# Shaping a nanobody to a lipocalin-like domain

A tryptophan sits on a loop of this target, at a site where strands rich in tyrosine and phenylalanine meet a cluster of acidic side chains. The target is a lipocalin-like domain-containing protein from Hymenobacter, and the binder is a 113-residue nanobody. All structures and binding effects here are computed estimates that only experiment could confirm.

Target: MPRTIYLFLLSLLVFCSACKKEKEEAKPAPALEGRWEYKSTTEYTYDANGKVVSQKESVNPDPYHMDITTTTLTYIDARTNQPESYPSNIKREGDILYFLPGTSTKGQILNLTEHTLTLRYDNRWGNPGAALLYAFDEHYVR

Starting nanobody: QVQLVESGGGLVQPGRSLRLSCAASGYSIRFFPAAWYRQAPGKQRELVASIFSSGSANYADSVKGRFTISRDNGKNTVYLQMNSLKPEDTAVYYCNVVEPGYWGQGTQVTVSS

The two are predicted to dock like this:
Amino acid sequence: MPRTIYLFLLSLLVFCSACKKEKEEAKPAPALEGRWEYKSTTEYTYDANGKVVSQKESVNPDPYHMDITTTTLTYIDARTNQPESYPSNIKREGDILYFLPGTSTKGQILNLTEHTLTLRYDNRWGNPGAALLYAFDEHYVR
Amino acid sequence: QVQLVESGGGLVQPGRSLRLSCAASGYSIRFFPAAWYRQAPGKQRELVASIFSSGSANYADSVKGRFTISRDNGKNTVYLQMNSLKPEDTAVYYCNVVEPGYWGQGTQVTVSS
């Protein structure tokens, strides 16, 4: 019987709603925040109907970490341990990670565990009216 | 501070070629996909070409076989080679790297006889 379930239930009881089912056997959700080490990329392309027509595994030859706080995301060169740019300002809403300002530049959290993170981006980054043409999943570990 | 600066545009006759460059400063592009967009007067901005950090490229149907996107991470620069230019390619061309809010000022390409 995990102790985290009753702590979670105490929080839900303060809200006094049935929105959280009593059947939760939850550990605390894994934190998005922390240092993530880049591992690989899955590249996708699509046809006009939104069907995947190619899927390719690749590795960026330049090793990096991704440092995430509640409000920033920073890419760090793994060889020098130096930032590659100014931090991006971010906001998380559920499984969507917005890059501020605005809402047109976003990634989707496809997978988050204590040790793994997968972020999806697609070609509509900064151009939300475009048809879907390509996407990529970046895979991280910690 | 971060800048993306496009260059290489100009006035050319149909069937000719141009090469656009997008130089990034204050920001390393090597981890991210990059793209070229264009916007003709009175039209919405459209994706022209994109390139993954791996070098894999994608193209709008209207430019496939004529345009080639490439990147040189050591020079922090993205390129668009535009061959067999048509009047319909007339637009301001913008580069973008997958990072919030960073666009260049654009470079004008005009194709007319």

Numbering is sequential along each chain, not by an antibody scheme. Mutated residues belong to the binder, and their contact partners to the target. Each candidate is compared with the parent sequence, the best design up to that point.

## 1. Ser28→Ala + Arg30→Ser + Ser54→Pro

In the binder's first recognition loop, CDR1, Ser28 hydrogen-bonds to Glu84, and Arg30 forms salt bridges with Asp62, Asp77 and Glu84. Ser54, in CDR2, hydrogen-bonds to Glu43. The candidate ranks far worse and yields no reliable binding geometry. Losing a positive charge and hydroxyl groups that all face acids is a plausible cause.

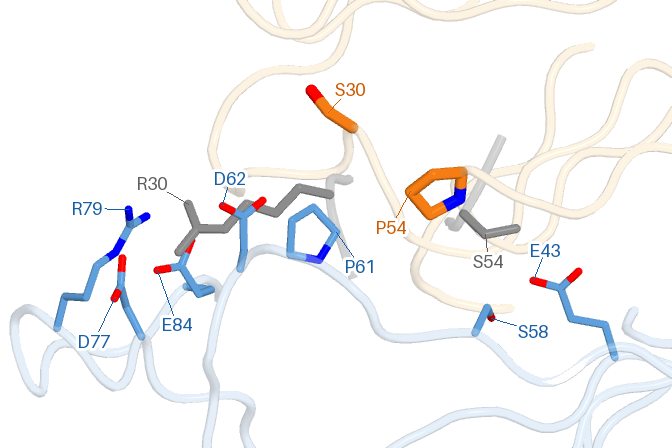
Arg30→Ser and Ser54→Pro overlaid on the parent's pose near target Glu43, Asp62, Asp77 and Glu84, with old side chains gray, new ones orange and target residues blue. Dashes in these pictures mark polar contacts in a single prediction; the text goes by what most predictions agree on, which may be fewer bonds.

## 2. Ser54→Ile + Pro100→Thr

Ser54 bonds to Glu43, while Pro100 in CDR3 rests against the target's Phe99 and Trp125. This is a much poorer predicted binder, with an uncertain placement. Isoleucine cannot supply serine's hydrogen bond and threonine lacks proline's rigidity, so either may contribute.

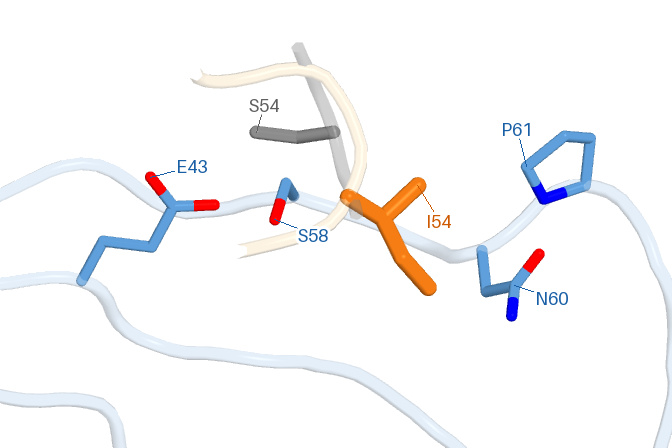
Ser54→Ile near target Glu43, Ser58 and Asn60.

## 3. Phe31→His + Phe52→Trp + Asn58→Ile

Phe31 in CDR1 lies among Asp62, Tyr64, Tyr75 and Glu84. In CDR2, Phe52 covers Glu43, Tyr134, Ala135 and Phe136, and Asn58 touches Tyr134. The candidate underperforms in silico. His31 bonds to Glu84 but leaves Asp62 and Tyr75, Trp52 loses Ala135, and Ile58 stays on Tyr134. The replacement rings may fit their surfaces less well.

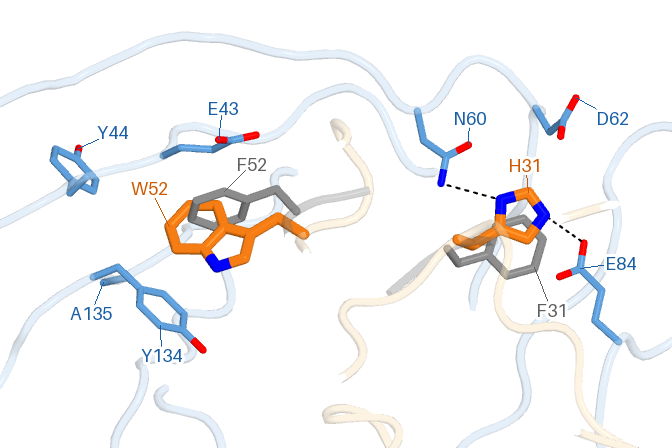
Phe31→His and Phe52→Trp with target Glu43, Asp62, Glu84 and Tyr134.

## 4. Ser50→Asp + Val98→Ile

Ser50 in CDR2 sits against Tyr134, and Val98 in CDR3 against Trp125. The pair ranks worse, and no dependable complex emerges. Burying a carboxylate against an aromatic ring could be costly, but the effect of the isoleucine cannot be separated.

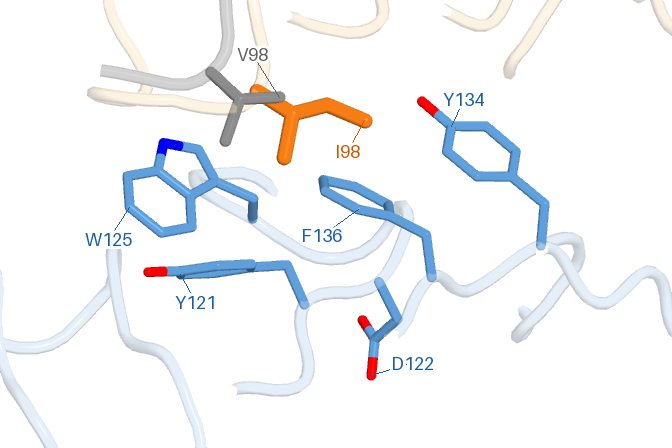
Val98→Ile near target Tyr121, Trp125 and Tyr134.

## 5. Phe32→Met + Val98→Met + Pro100→Trp

Phe32 in CDR1 touches Tyr75, Val98 touches Trp125, and Pro100 meets the target's Phe99 and Trp125. Predicted binding is essentially unchanged, so the parent stays. Met32 keeps Tyr75, Met98 shifts to Asn123 and Tyr134, and Trp100 only grazes Ser88 and Trp125. These hydrophobic swaps may be tolerated, or their effects may cancel.

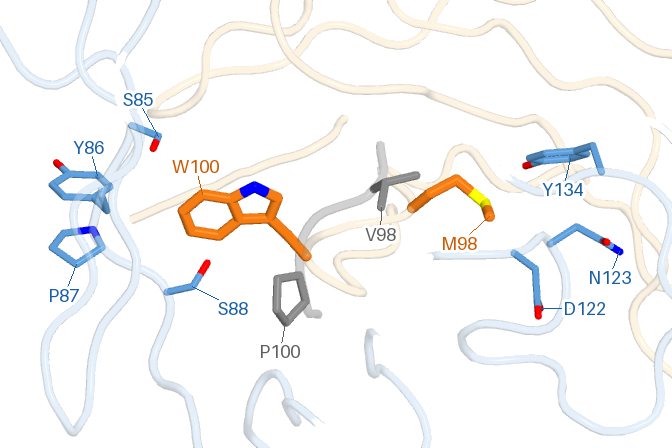
Val98→Met and Pro100→Trp with target Ser88, Asn123 and Tyr134.

## 6. Ser50→Thr + Ser56→Leu

Ser50 contacts Tyr134, and Ser56 in CDR2 hydrogen-bonds to the target's Glu43 and Lys56. The candidate is predicted to bind more weakly. Thr50 adds a hydrogen bond to Tyr134, but Leu56 hardly reaches either charged partner. The lost polar bonds probably outweigh the gain.

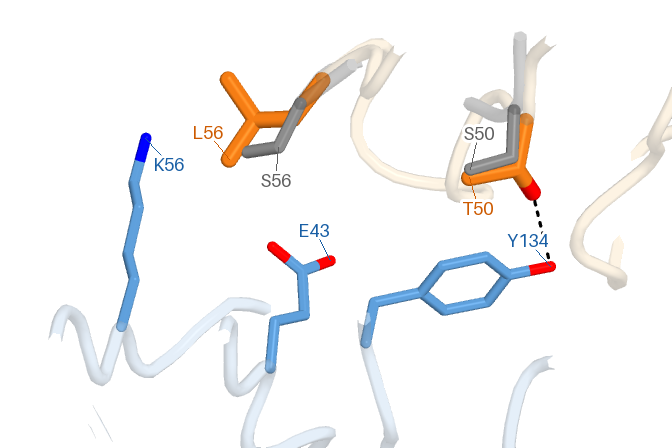
Ser50→Thr and Ser56→Leu with target Glu43, Lys56 and Tyr134.

## 7. Glu99→Val

The binder's Glu99, in CDR3, hydrogen-bonds to Ser88. Its replacement gives a better predicted binder, which becomes the parent sequence. Val99 nestles against Tyr121 and Phe136, and the binder's Val98 moves from Trp125 to Tyr134. A lone mutation allows clear credit: this aromatic patch appears to prefer a compact hydrophobic group to a charge, even at the price of a hydrogen bond.

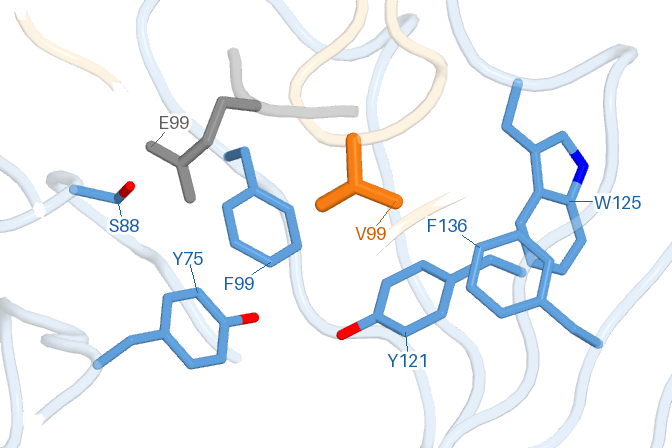
Glu99→Val among target Ser88, Tyr121, Trp125 and Phe136.

## 8. Ser28→Ala + Arg30→His + Val99→His

Ser28 touches Glu84, Arg30 pairs with Asp62, Asp77 and Glu84, and Val99 lies against Tyr121 and Phe136. The result ranks worse. Ala28 still contacts Glu84, and His99 bonds to Tyr75 and meets several rings, though not Phe136. His30 hydrogen-bonds to Asp62 without any salt bridge. Histidine is mostly neutral, so lost charge pairing is a likely factor.

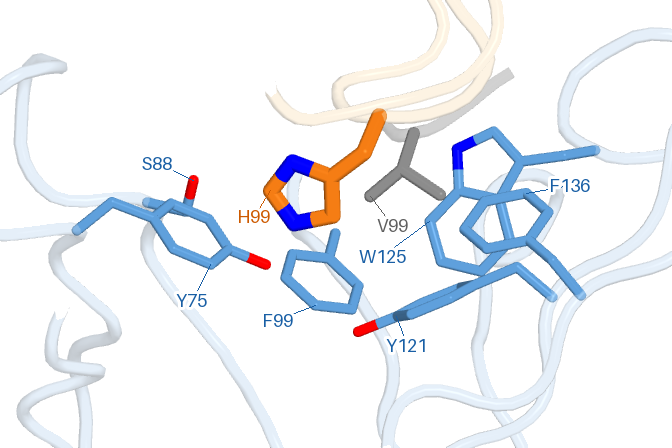
Val99→His with target Tyr75, Phe99, Tyr121 and Trp125.

## 9. Arg30→Lys + Phe31→Tyr

Arg30 engages the acidic cluster, and in this parent Phe31 touches Tyr64 and Glu84. The candidate outperforms it in silico, and both mutations are carried forward. Lys30 keeps salt bridges to Asp77 and Glu84, Tyr31 also reaches Asp62, and the binder's Gly26 gains a backbone hydrogen bond with Tyr86. Keeping the charge and ring while adding a hydroxyl seems to suit this polar edge, though neither mutation is tested alone.

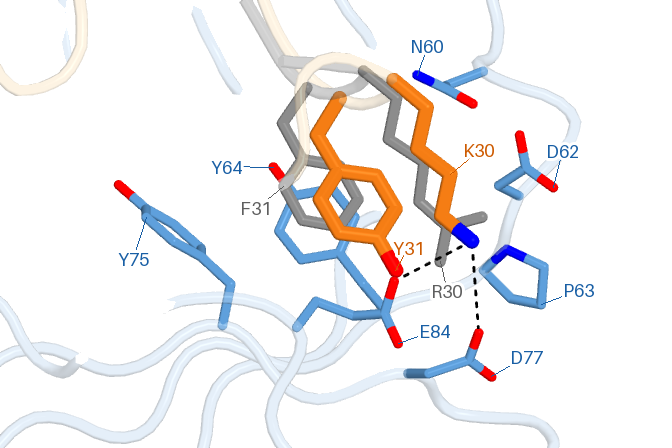
Arg30→Lys and Phe31→Tyr with target Asp62, Tyr64, Asp77 and Glu84.

## 10. Ser54→Gln + Gly101→Leu

Ser54 bonds to Glu43, while Gly101 in CDR3 only brushes Thr105 and Trp125. This is a poorer predicted binder. Gln54 leaves Glu43 for the target's Ser58, Val59 and Asn60. Leu101 meets Thr105 and Gly126, but the binder's Pro100 loses its backbone bond to Thr105. The larger side chains may disrupt more than they add.

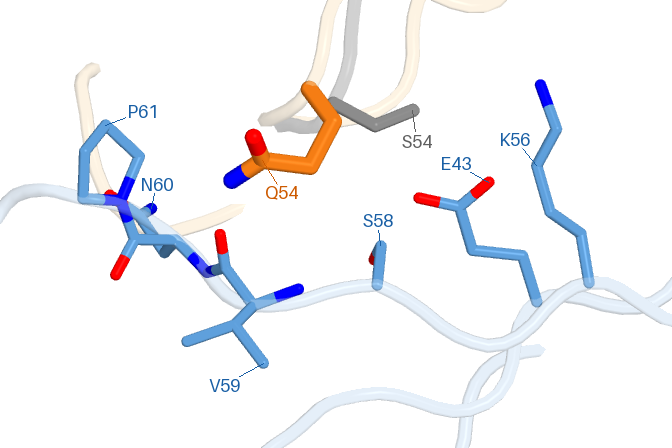
Ser54→Gln with target Glu43, Ser58, Val59 and Asn60.

## 11. Ala35→Val + Ser53→Arg + Ser56→Glu

Ala35 in CDR1 skims Tyr134, Ser53 in CDR2 skims Glu43 and Asn60, and Ser56 bonds to the target's Lys56. The candidate is predicted to bind far more weakly. Yet Val35 meets Tyr134, Arg53 forms a salt bridge with Glu138, and Glu56 forms one with Lys56. Repulsion between Glu56 and the target's Glu43 may contribute, as may the binder's Val99 losing Phe136.

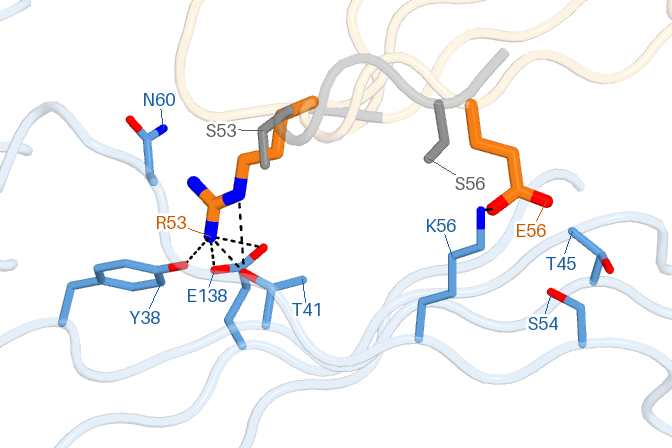
Ser53→Arg and Ser56→Glu with target Tyr38, Thr41, Lys56 and Glu138.

## 12. Tyr31→Glu + Ser56→Met

Tyr31 lies against Asp62, Tyr64 and Glu84, and Ser56 bonds to the target's Lys56. The pair underperforms badly in silico, with no trustworthy pose. Glutamate would bring negative charge into an acidic cluster, and methionine would forfeit the hydroxyl's bond.

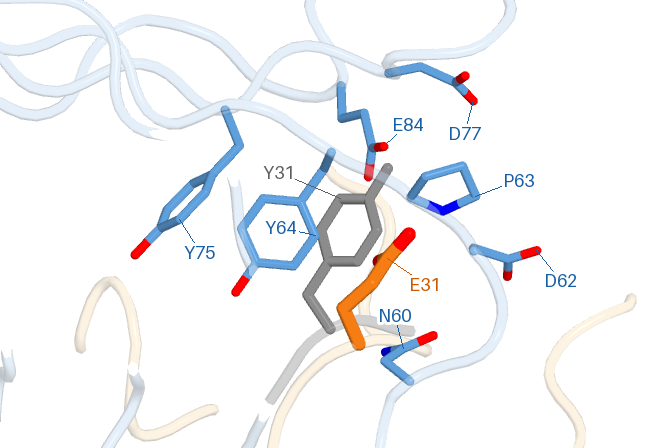
Tyr31→Glu near target Asp62, Tyr64, Asp77 and Glu84.

## 13. Tyr27→Asn + Phe52→His

Tyr27 in CDR1 lightly contacts Glu84 and Ser85, whereas Phe52 spans Glu43, Thr45, Tyr134 and Phe136. The candidate ranks far worse. Asn27 bonds to the Tyr86 backbone, but His52 touches only Thr41 and Phe136, and the binder's Phe32 loses Tyr64 and Glu138. A smaller, polar ring probably covers these strands poorly.

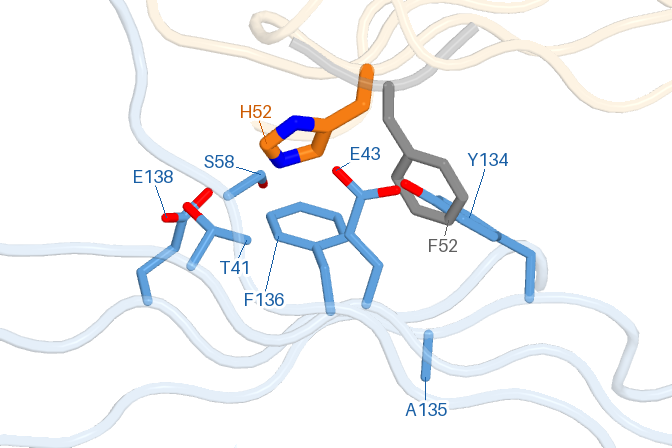
Phe52→His with target Thr41, Glu43, Tyr134 and Phe136.

## 14. Ser56→Gly + Pro100→Asn

Ser56 bonds to the target's Lys56. Pro100 touches the target's Phe99 and makes a backbone bond to Thr105. A much poorer predicted binder results. Gly56 has no lasting contact, Asn100 makes only glancing ones, and the binder's Val99 loses Tyr121. Both loops appear to give up their hold without compensation.

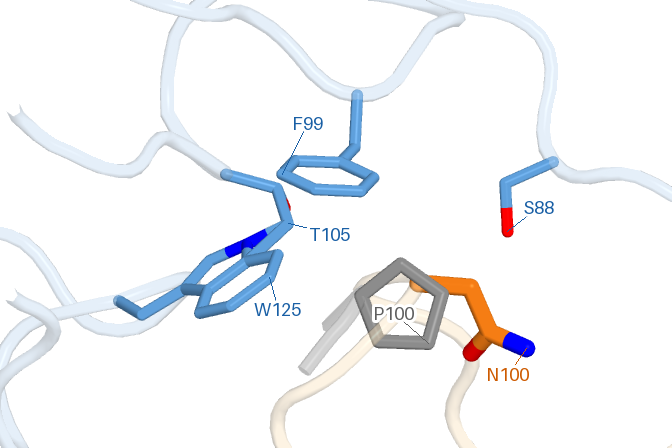
Pro100→Asn near target Ser88, Phe99, Thr105 and Trp125.

## 15. Pro33→Leu

Pro33 in CDR1 rests on Phe136. This single mutation ranks worse. Leu33 reaches Tyr134 as well, but the binder's Phe32 loses Tyr64 and Glu138, and its Gly26 loses the bond to Tyr86. In this parent, the local gain seems to come with a costly shift of CDR1.

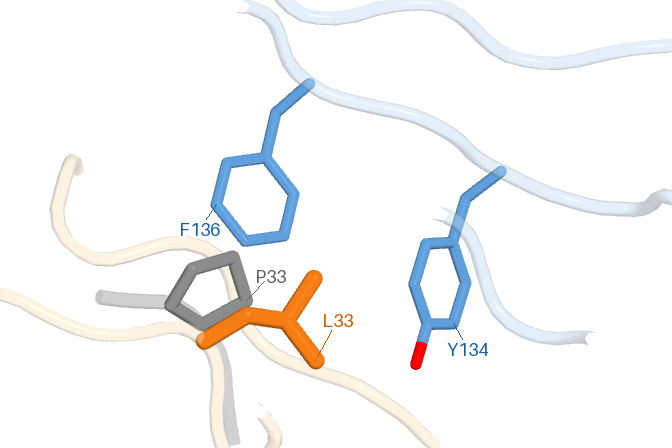
Pro33→Leu against target Tyr134 and Phe136.

## 16. Pro100→Thr + Gly101→Gln

Pro100 contacts the target's Phe99 and Thr105, and Gly101 sits loosely by Thr105 and Trp125. The candidate is predicted to bind more weakly. Thr100 makes a backbone bond to Trp125, while Gln101 bonds to Thr105 and the backbone of the target's Phe99 and Leu100. The binder's Gly26 and Phe32 lose contacts, however, suggesting that CDR3 gains at CDR1's expense.

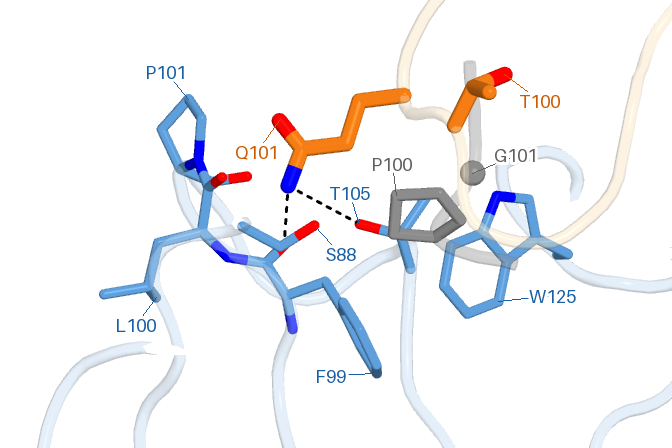
Pro100→Thr and Gly101→Gln with target Phe99, Leu100, Thr105 and Trp125.

## 17. Pro33→Leu + Asn58→Leu + Pro100→Gly

Pro33 rests on Phe136, Asn58 hardly reaches Thr45, and Pro100 contacts the target's Phe99 and Thr105. The combination is predicted to bind more tightly and becomes the parent sequence. Leu33 spans Tyr134 and Phe136, Leu58 covers Thr45, Leu133 and Tyr134, and Gly100 makes little contact. The binder's Tyr27 and Ser28 gain Tyr75, and its Lys30 trades a salt bridge with Asp77 for one with Asp62.

Leu33 alone ranks worse, so context matters. Leu58 may extend the hydrophobic patch while glycine lets CDR3 adjust, but their shares are unresolved.

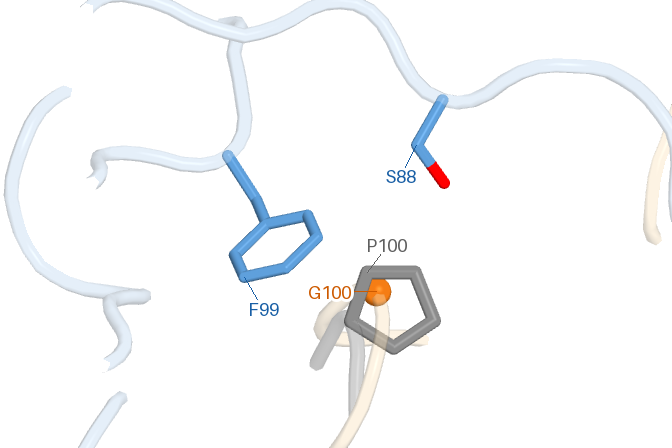
Pro100→Gly near target Ser88 and Phe99.

## 18. Ser28→Trp + Lys30→His + Gly100→Ile

Ser28 bonds to Tyr75 and Glu84, Lys30 pairs with Asp62, and Gly100 grazes the target's Ser88, Phe99 and Thr105. The candidate ranks far worse. Trp28 keeps Glu84 but loses Tyr75, His30 forms no salt bridge, and Ile100 finds no stable partner. Lost charge is again a suspect, along with bulk that adds no contact.

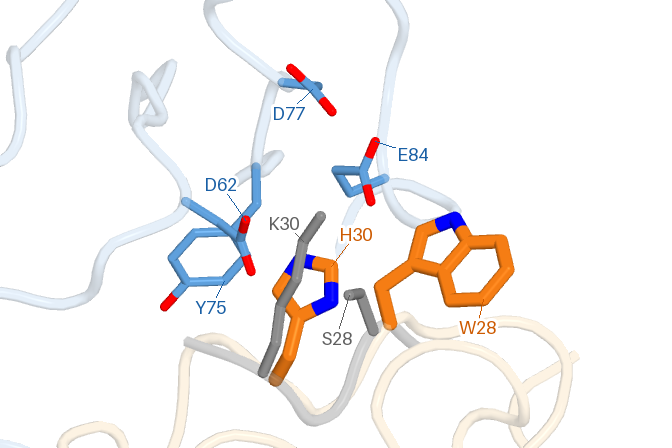
Ser28→Trp and Lys30→His with target Asp62, Tyr75, Asp77 and Glu84.

## What the predictions favor

The best design is candidate 17, which ranks far better than the start and has a confidently modelled interface. It carries Arg30→Lys + Phe31→Tyr + Pro33→Leu + Asn58→Leu + Glu99→Val + Pro100→Gly.

Final nanobody: QVQLVESGGGLVQPGRSLRLSCAASGYSIKYFLAAWYRQAPGKQRELVASIFSSGSALYADSVKGRFTISRDNGKNTVYLQMNSLKPEDTAVYYCNVVVGGYWGQGTQVTVSS

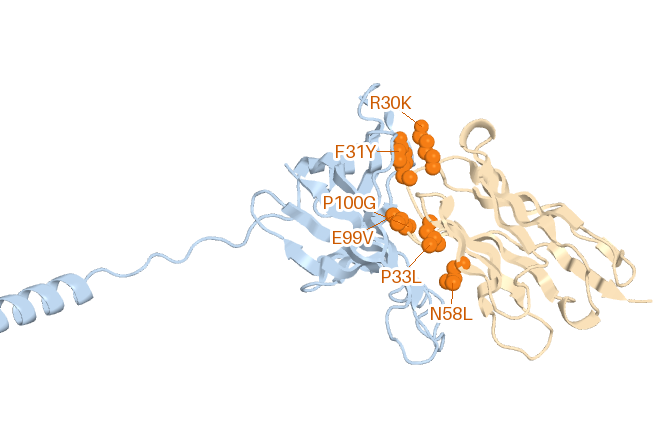
The final complex, with the target pale blue, the binder pale orange and side chains that differ from the start as orange spheres.

The predictions favor hydrophobic cover for the target's Tyr121, Tyr134 and Phe136. The binder supplies it with Leu33, Phe52, Leu58, Val98 and Val99, and valine in place of glutamate at 99 is the only gain shown in isolation. Leu33 is favored only in company with Leu58 and Gly100.

At the target's acidic cluster, the favored arrangement is a positive side chain at binder position 30 and an aromatic ring at 31, with Ser28 bonding to Glu84 and Phe32 against Tyr64 and Tyr75. Near the target's Glu43 and Lys56, small hydroxyl groups are preferred: every candidate that replaces binder Ser54 or Ser56 ranks worse, although always alongside other mutations.

The same combined evidence argues against neutralizing binder position 30, placing acids at 31, 50 or 56, exchanging Phe52 for histidine or tryptophan, and enlarging Gly101. Above all, the predictions favor new contacts that leave the rest of the interface intact, since added hydrogen bonds and salt bridges often accompany poorer predicted binding.